Changing a nanobody against barstar, round by round

The target is a barstar (barnase inhibitor) from Gimesia, and the sequence used here may be just one domain of the protein. The binding site spans strands carrying Q3, I5, S7, Y41 to A44, L49, L51, F53, Q87 and F89, along with the loop from G45 to P48 and a loop holding D96 and P97.

Target sequence: MNQLIVSVDPSRMENPDLDMRYDLFDFLDELFPDMLQDGGYDYAGTQPLLLIFIEISKESPRLQLDSLLEAIQSYQRFGADFKNAIQVFIDSVDSDPVNSYPDS

The binder is a nanobody of 120 residues, with three variable loops, CDR1 to CDR3. Both chains are numbered sequentially, so positions do not follow an antibody numbering scheme.

Starting nanobody: EVQLVESGGGLVQPGGSLRLSCAASGFTTRRYVIAWFRQAPGKEREFVAESILAGLSNYGASVVGRFTMSRDDSKNTVYLQMNSLRAEDTAVYYCAAAKFSTPPGIFDYWGQGTLVTVSS

Every structure and binding effect here is computed, and only experiments could confirm them. In each round a script changes the incumbent, the best design so far, and the result is compared with it. All changes are in the binder.

Round 1 makes two changes, R31Y and E50T. R31 in CDR1 forms a salt bridge with the target's D91. E50 in CDR2 lies against the target's G45 and T46, hydrogen bonding to T46, including its backbone. Predicted affinity falls sharply, and the starting design stays. The model cannot place this variant with confidence. Threonine is probably too short to make the glutamate's bonds, but the salt bridge is also removed, so either change could be responsible.

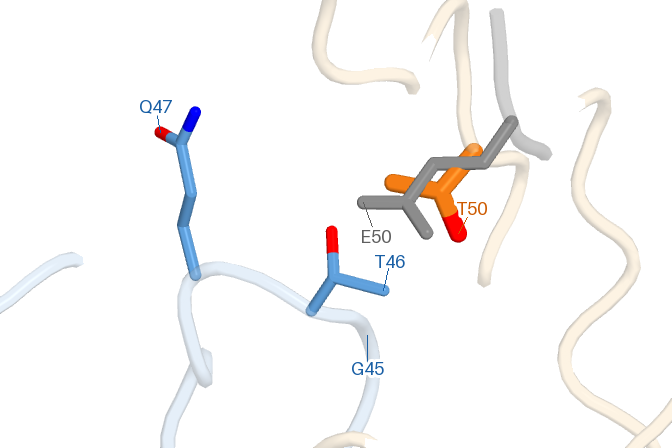
E50T beside the target's G45, T46 and Q47, with the old side chain gray, the new one orange and target residues blue. Dashes in these pictures mark polar contacts in a single prediction; some don't hold up in repeat predictions, and the text doesn't count them.

Round 2 tries N58L in CDR2, where the asparagine only grazes the target's Q47 and L49. Predicted affinity holds steady, and the change is dropped. The leucine just brushes Q47, while elsewhere the binder's S101 gains a backbone hydrogen bond with the target's Y43. Position 58 seems too peripheral to matter much.

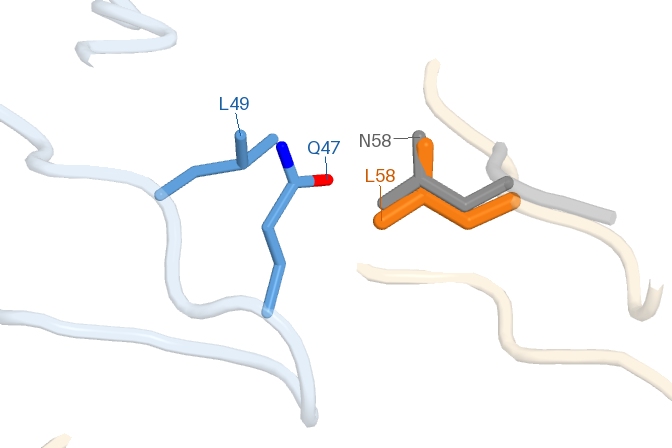
N58L with the target's Q47 and L49.

Round 3 is G55V, at a CDR2 glycine in faint contact with the target's Q87, F89 and N99. The variant is expected to be a much weaker binder and is set aside. No reliable pose emerges. Valine branches right next to the backbone, so it may crowd the site or resist a turn that glycine makes easily.

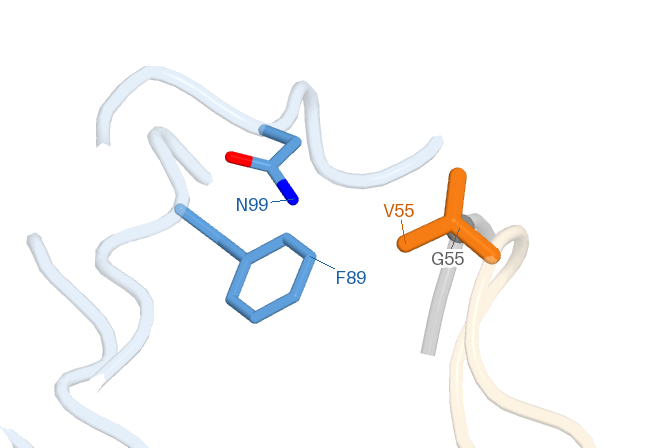
G55V near the target's F89 and N99.

In round 4, L53F replaces a CDR2 leucine that rests on the target's I5 and F89. Predicted affinity rises, and this design becomes the incumbent. The phenylalanine keeps those partners and also reaches the target's L51 and P97, although the binder's I52 lets go of G45 and L49. The broad ring probably covers this hydrophobic patch more fully. An unfavorable approach between the binder's D72 and the target's D96, both negative, also disappears.

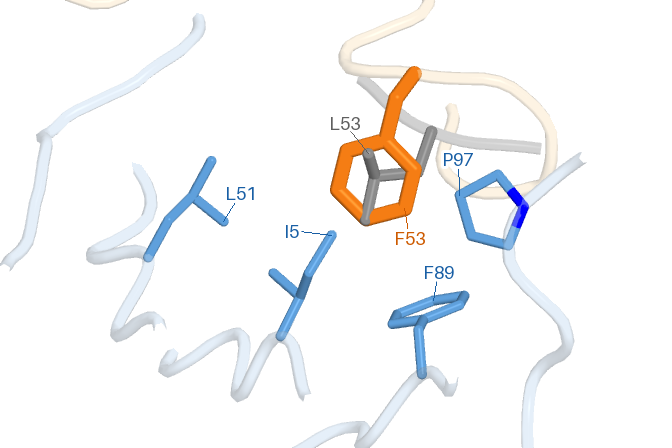
L53F among the target's I5, L51, F89 and P97.

Round 5 brings T102R to CDR3, where the threonine has no lasting contact with the target. There is no real shift in predicted affinity, so the incumbent stands. The arginine finds no steady partner either, which may explain the result. Elsewhere, the binder's R31 pairs with the target's D42, and the binder's P104 replaces F107 against the target's T46.

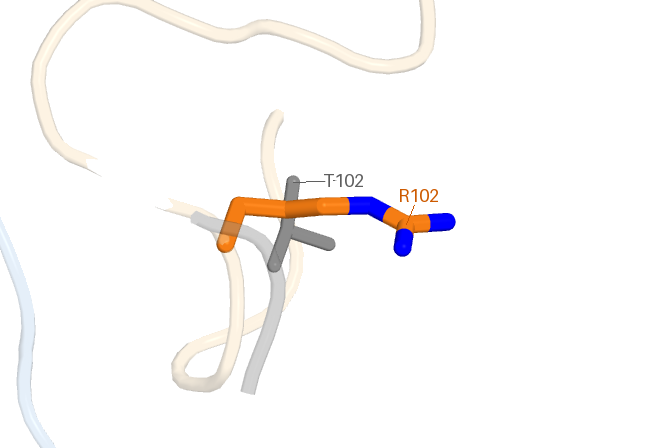
T102R, with no target residue close enough to be drawn.

Round 6 tests F100S. This CDR3 phenylalanine lies across the target's D42, A44 and L51. Predicted affinity falls steeply, and the change is discarded. The complex can no longer be modelled with confidence. A small, polar serine cannot cover the same surface, which suggests that the ring is an anchor.

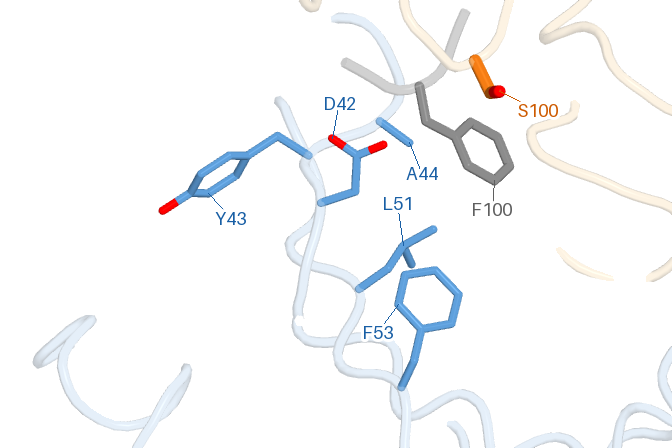
F100S with the target's D42, Y43, A44, L51 and F53.

Round 7 makes F100Y, at the same ring over the target's D42, A44 and L51. This design is expected to be a stronger binder and takes over as the incumbent. Tyrosine preserves the packing, while the binder's R31 and S101 now bond with D42 and its I52 reaches L51. The binder's R30 loses a salt bridge with the target's D91, F107 leaves T46, and the binder's D73 no longer sits near the like-charged D96. The hydroxyl shows no bond of its own, so any benefit may come from how the neighbors settle.

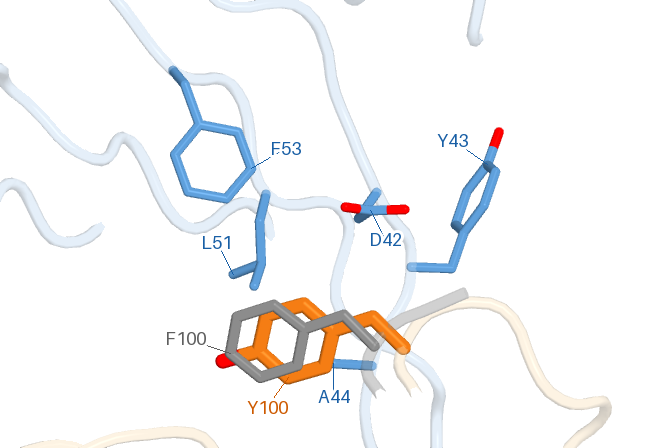
F100Y with the target's D42, Y43, A44, L51 and F53.

Round 8 combines T102R and P103E, at two CDR3 positions with no steady hold on the target. Predicted affinity rises, and both changes join L53F and F100Y in the new incumbent. R102 now lies against the target's Y41, hydrogen bonds to its backbone and forms a salt bridge with D42, which the binder's R31 and S101 release. The binder's Y100 reaches the target's F53, P104 meets Y43 and F107 returns to T46, while the binder's F53 leaves L51.

E103 itself has no steady partner, but removing the proline may let the loop rearrange. Since T102R alone made no difference in an earlier incumbent, the credit stays with the pair.

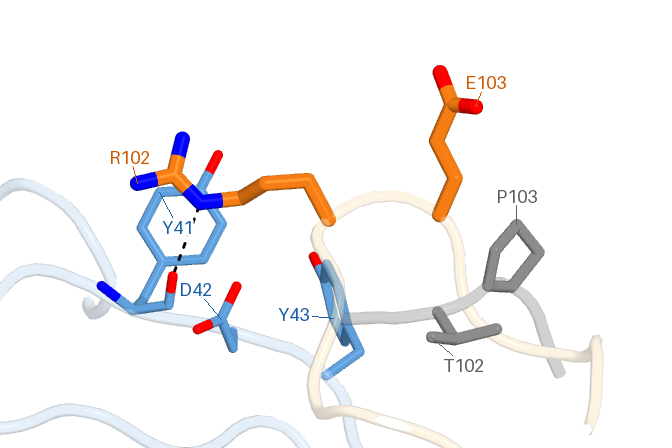
T102R and P103E by the target's Y41, D42 and Y43, with the old binder laid onto the new pose.

Round 9 applies N58L to this incumbent, whose asparagine still only skims the target's Q47 and L49. Predicted affinity is about the same, and the change is not kept. The leucine does settle against L49, but a hydrophobic contact at the rim apparently adds little.

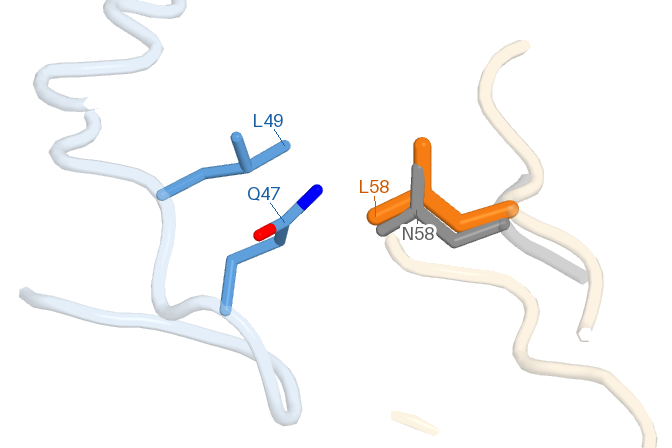
N58L next to the target's Q47 and L49.

Round 10 tries G55S, where the glycine now brushes only the target's F89. The variant is expected to bind about as well as the incumbent, which stays. Serine touches F89 and hydrogen bonds to the backbone of P97. Unlike valine, it appears small enough to fit, though its new bond may merely replace one to water.

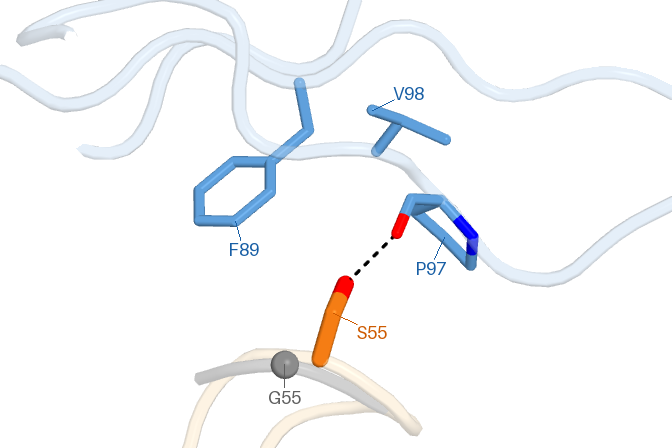
G55S beside the target's F89, P97 and V98.

Round 11 puts G55S and N58L together, replacing the light touches on the target's F89, Q47 and L49. Predicted affinity stays level, and neither change is adopted. S55 bonds to the backbone of the target's P97, and L58 rests on Q47 and L49, but the binder's L56 loses L49. This looks like one contact traded for another.

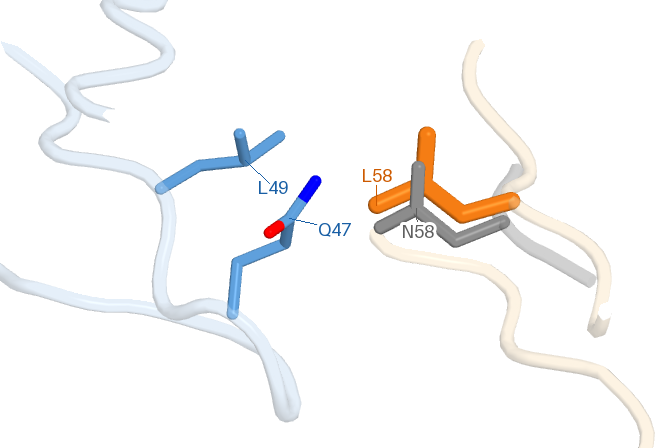
N58L from the paired changes, with the target's Q47 and L49.

Round 12 makes the reversions Y100F and R102T. The tyrosine covers the target's D42, A44, L51 and F53, and the arginine holds Y41 and D42. Predicted affinity hardly moves, so the incumbent remains. F100 keeps its partners except the target's F53, while T102 lies against Y41 and makes a backbone hydrogen bond to D42.

Neither the tyrosine hydroxyl nor the salt bridge seems essential here. This variant differs from the round 4 design only by P103E, hinting that position 103 helps indirectly, though the contacts do not show how.

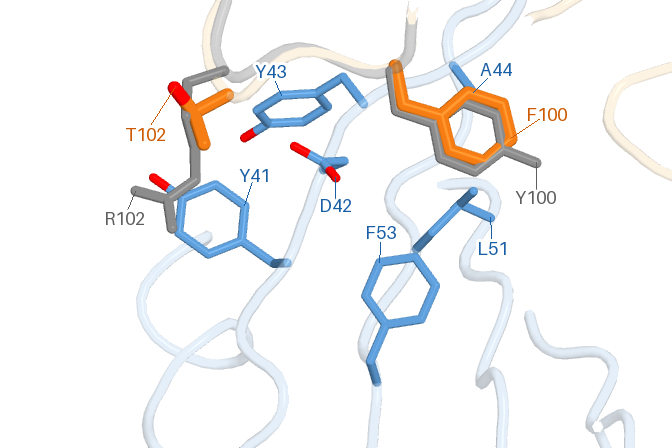
Y100F and R102T with the target's Y41 to A44, L51 and F53.

Round 13 is F107P, at a CDR3 ring that leans on the target's T46. The expected binding strength is essentially unchanged, and the incumbent keeps its place. Proline makes no lasting contact, and the binder's R31 regains its salt bridge with the target's D42. The ring's contact with T46 appears dispensable.

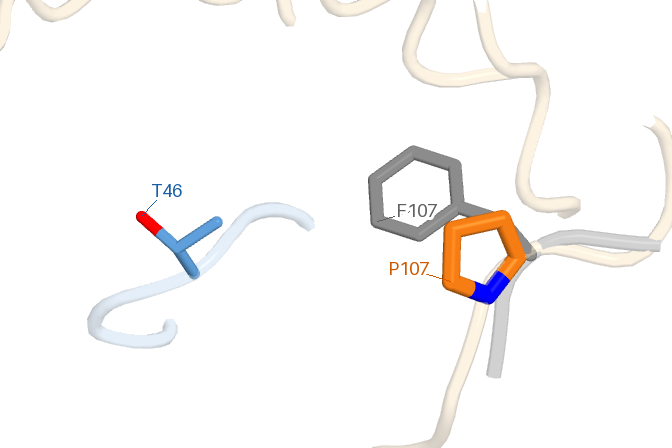
F107P near the target's T46.

Round 14 tests N58Y, at the asparagine just within reach of the target's Q47 and L49. Predicted affinity neither rises nor falls appreciably, and the change is left behind. Tyrosine lies against both residues, but the binder's L56 loses L49, while its R31 pairs with the target's D42. As with leucine, extra bulk here seems to buy little.

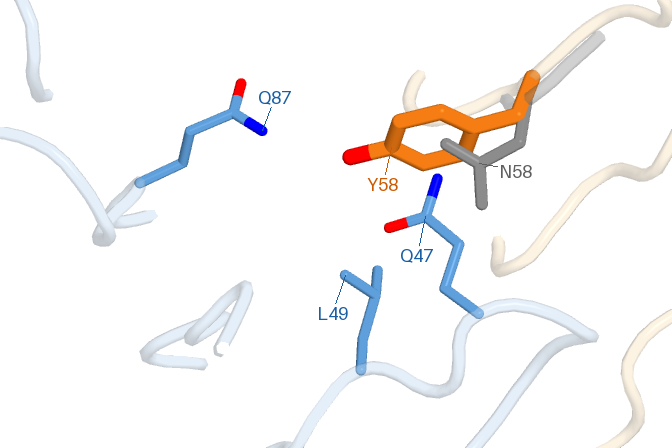
N58Y with the target's Q47, L49 and Q87.

Round 15 pairs N58L with K99E. N58 grazes the target's Q47 and L49, and K99 in CDR3 has no steady partner. The result is a tie in predicted affinity, leaving the incumbent in place. L58 meets L49, E99 finds no partner either, and the binder's R31 bridges to the target's D42. The charge reversal is probably tolerated because position 99 stays out of the interface.

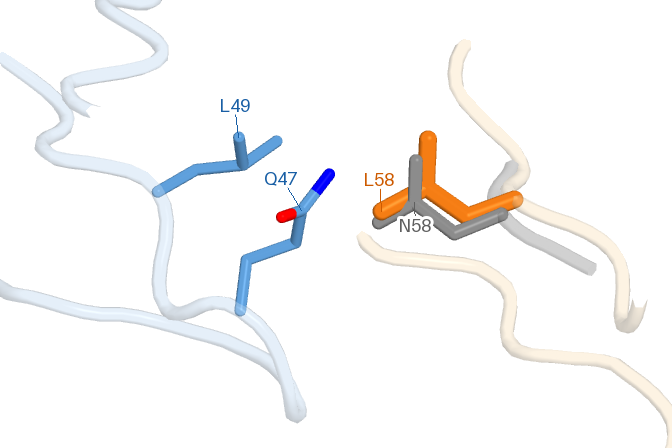
N58L alongside the target's Q47 and L49.

Round 16 makes A54G and F107Y. A54 in CDR2 sits against the target's D96, and F107 against T46. This variant is expected to be a far weaker binder and is rejected. G54 loses D96 and only brushes P97, Y107 keeps just a faint touch on T46, and the binder's F53 regains L51. Glycine removes a methyl group and may loosen CDR2. Since position 107 tolerated proline, A54G is the likelier cause, but neither change is tested alone.

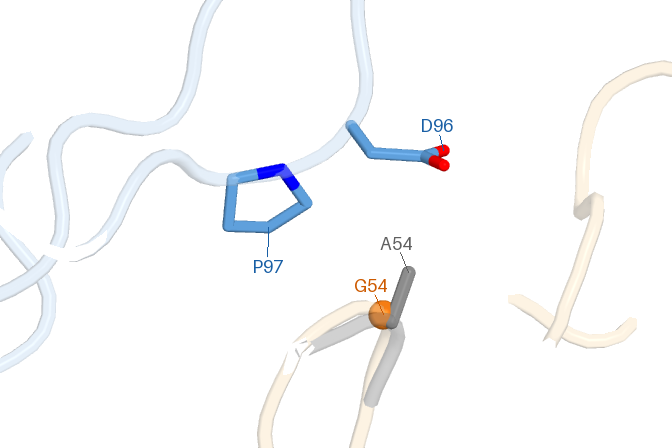
A54G by the target's D96 and P97.

Round 17 combines E50L and Y100K. E50 hydrogen bonds to the target's T46 and lies against G45, while Y100 covers D42, A44, L51 and F53. Predicted affinity falls a long way, and the incumbent is retained. The model finds no trustworthy pose. Leucine cannot make the glutamate's hydrogen bonds, and a flexible lysine is a poor substitute for a flat ring, even near an acidic residue. Either loss might be enough.

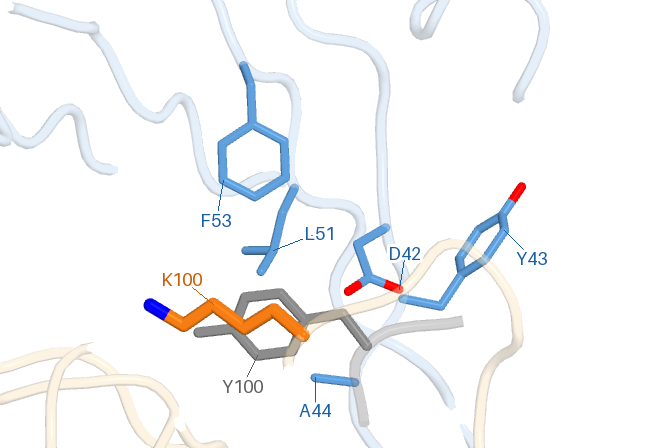
Y100K with the target's D42, Y43, A44, L51 and F53.

Round 18 tries L56K, at a CDR2 leucine resting on the target's L49 and F89. The variant is expected to be a weaker binder, so the leucine stays. Lysine keeps F89 and gains packing and a hydrogen bond with Q87, but loses L49. The new bond probably fails to pay for the lost packing and for placing a charge beside hydrophobic residues.

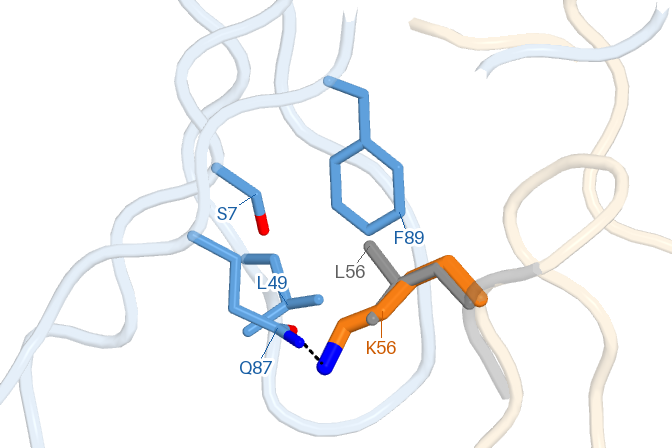
L56K among the target's S7, L49, Q87 and F89.

The best design overall is the one from round 8, carrying L53F, F100Y, T102R and P103E. It is expected to be a much stronger binder than the start, and its interface is modelled with confidence.

Final nanobody: EVQLVESGGGLVQPGGSLRLSCAASGFTTRRYVIAWFRQAPGKEREFVAESIFAGLSNYGASVVGRFTMSRDDSKNTVYLQMNSLRAEDTAVYYCAAAKYSREPGIFDYWGQGTLVTVSS

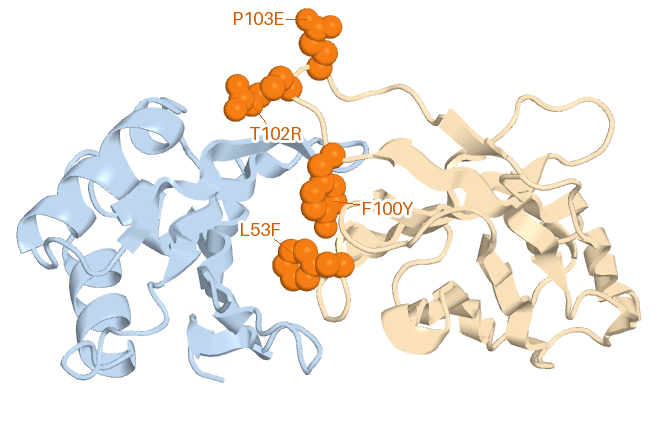
The whole final complex, with the target pale blue, the binder pale orange and the side chains that differ from the start as orange spheres.

Against this barstar, the predictions favor a binder that covers the exposed hydrophobic strands with rings. Position 100 wants tyrosine or phenylalanine over the target's D42, A44 and L51. Position 53 prefers phenylalanine to leucine against the target's I5, F89 and P97, and position 56 prefers leucine to lysine over L49 and F89.

Around that core, the predictions favor keeping E50 bonded to the target's T46 and A54 against D96, though both were only changed alongside other residues. R102 with E103 suits the edge formed by the target's Y41 and D42, without the salt bridge appearing essential. Position 55 takes glycine or serine. Position 58 is permissive, and E99 and P107 are tolerated.

The things to avoid are a small polar residue in place of the ring at 100, a branched side chain at 55 and a lysine at 56. Extra contacts at the rim, at positions 55 and 58, bring no predicted gain.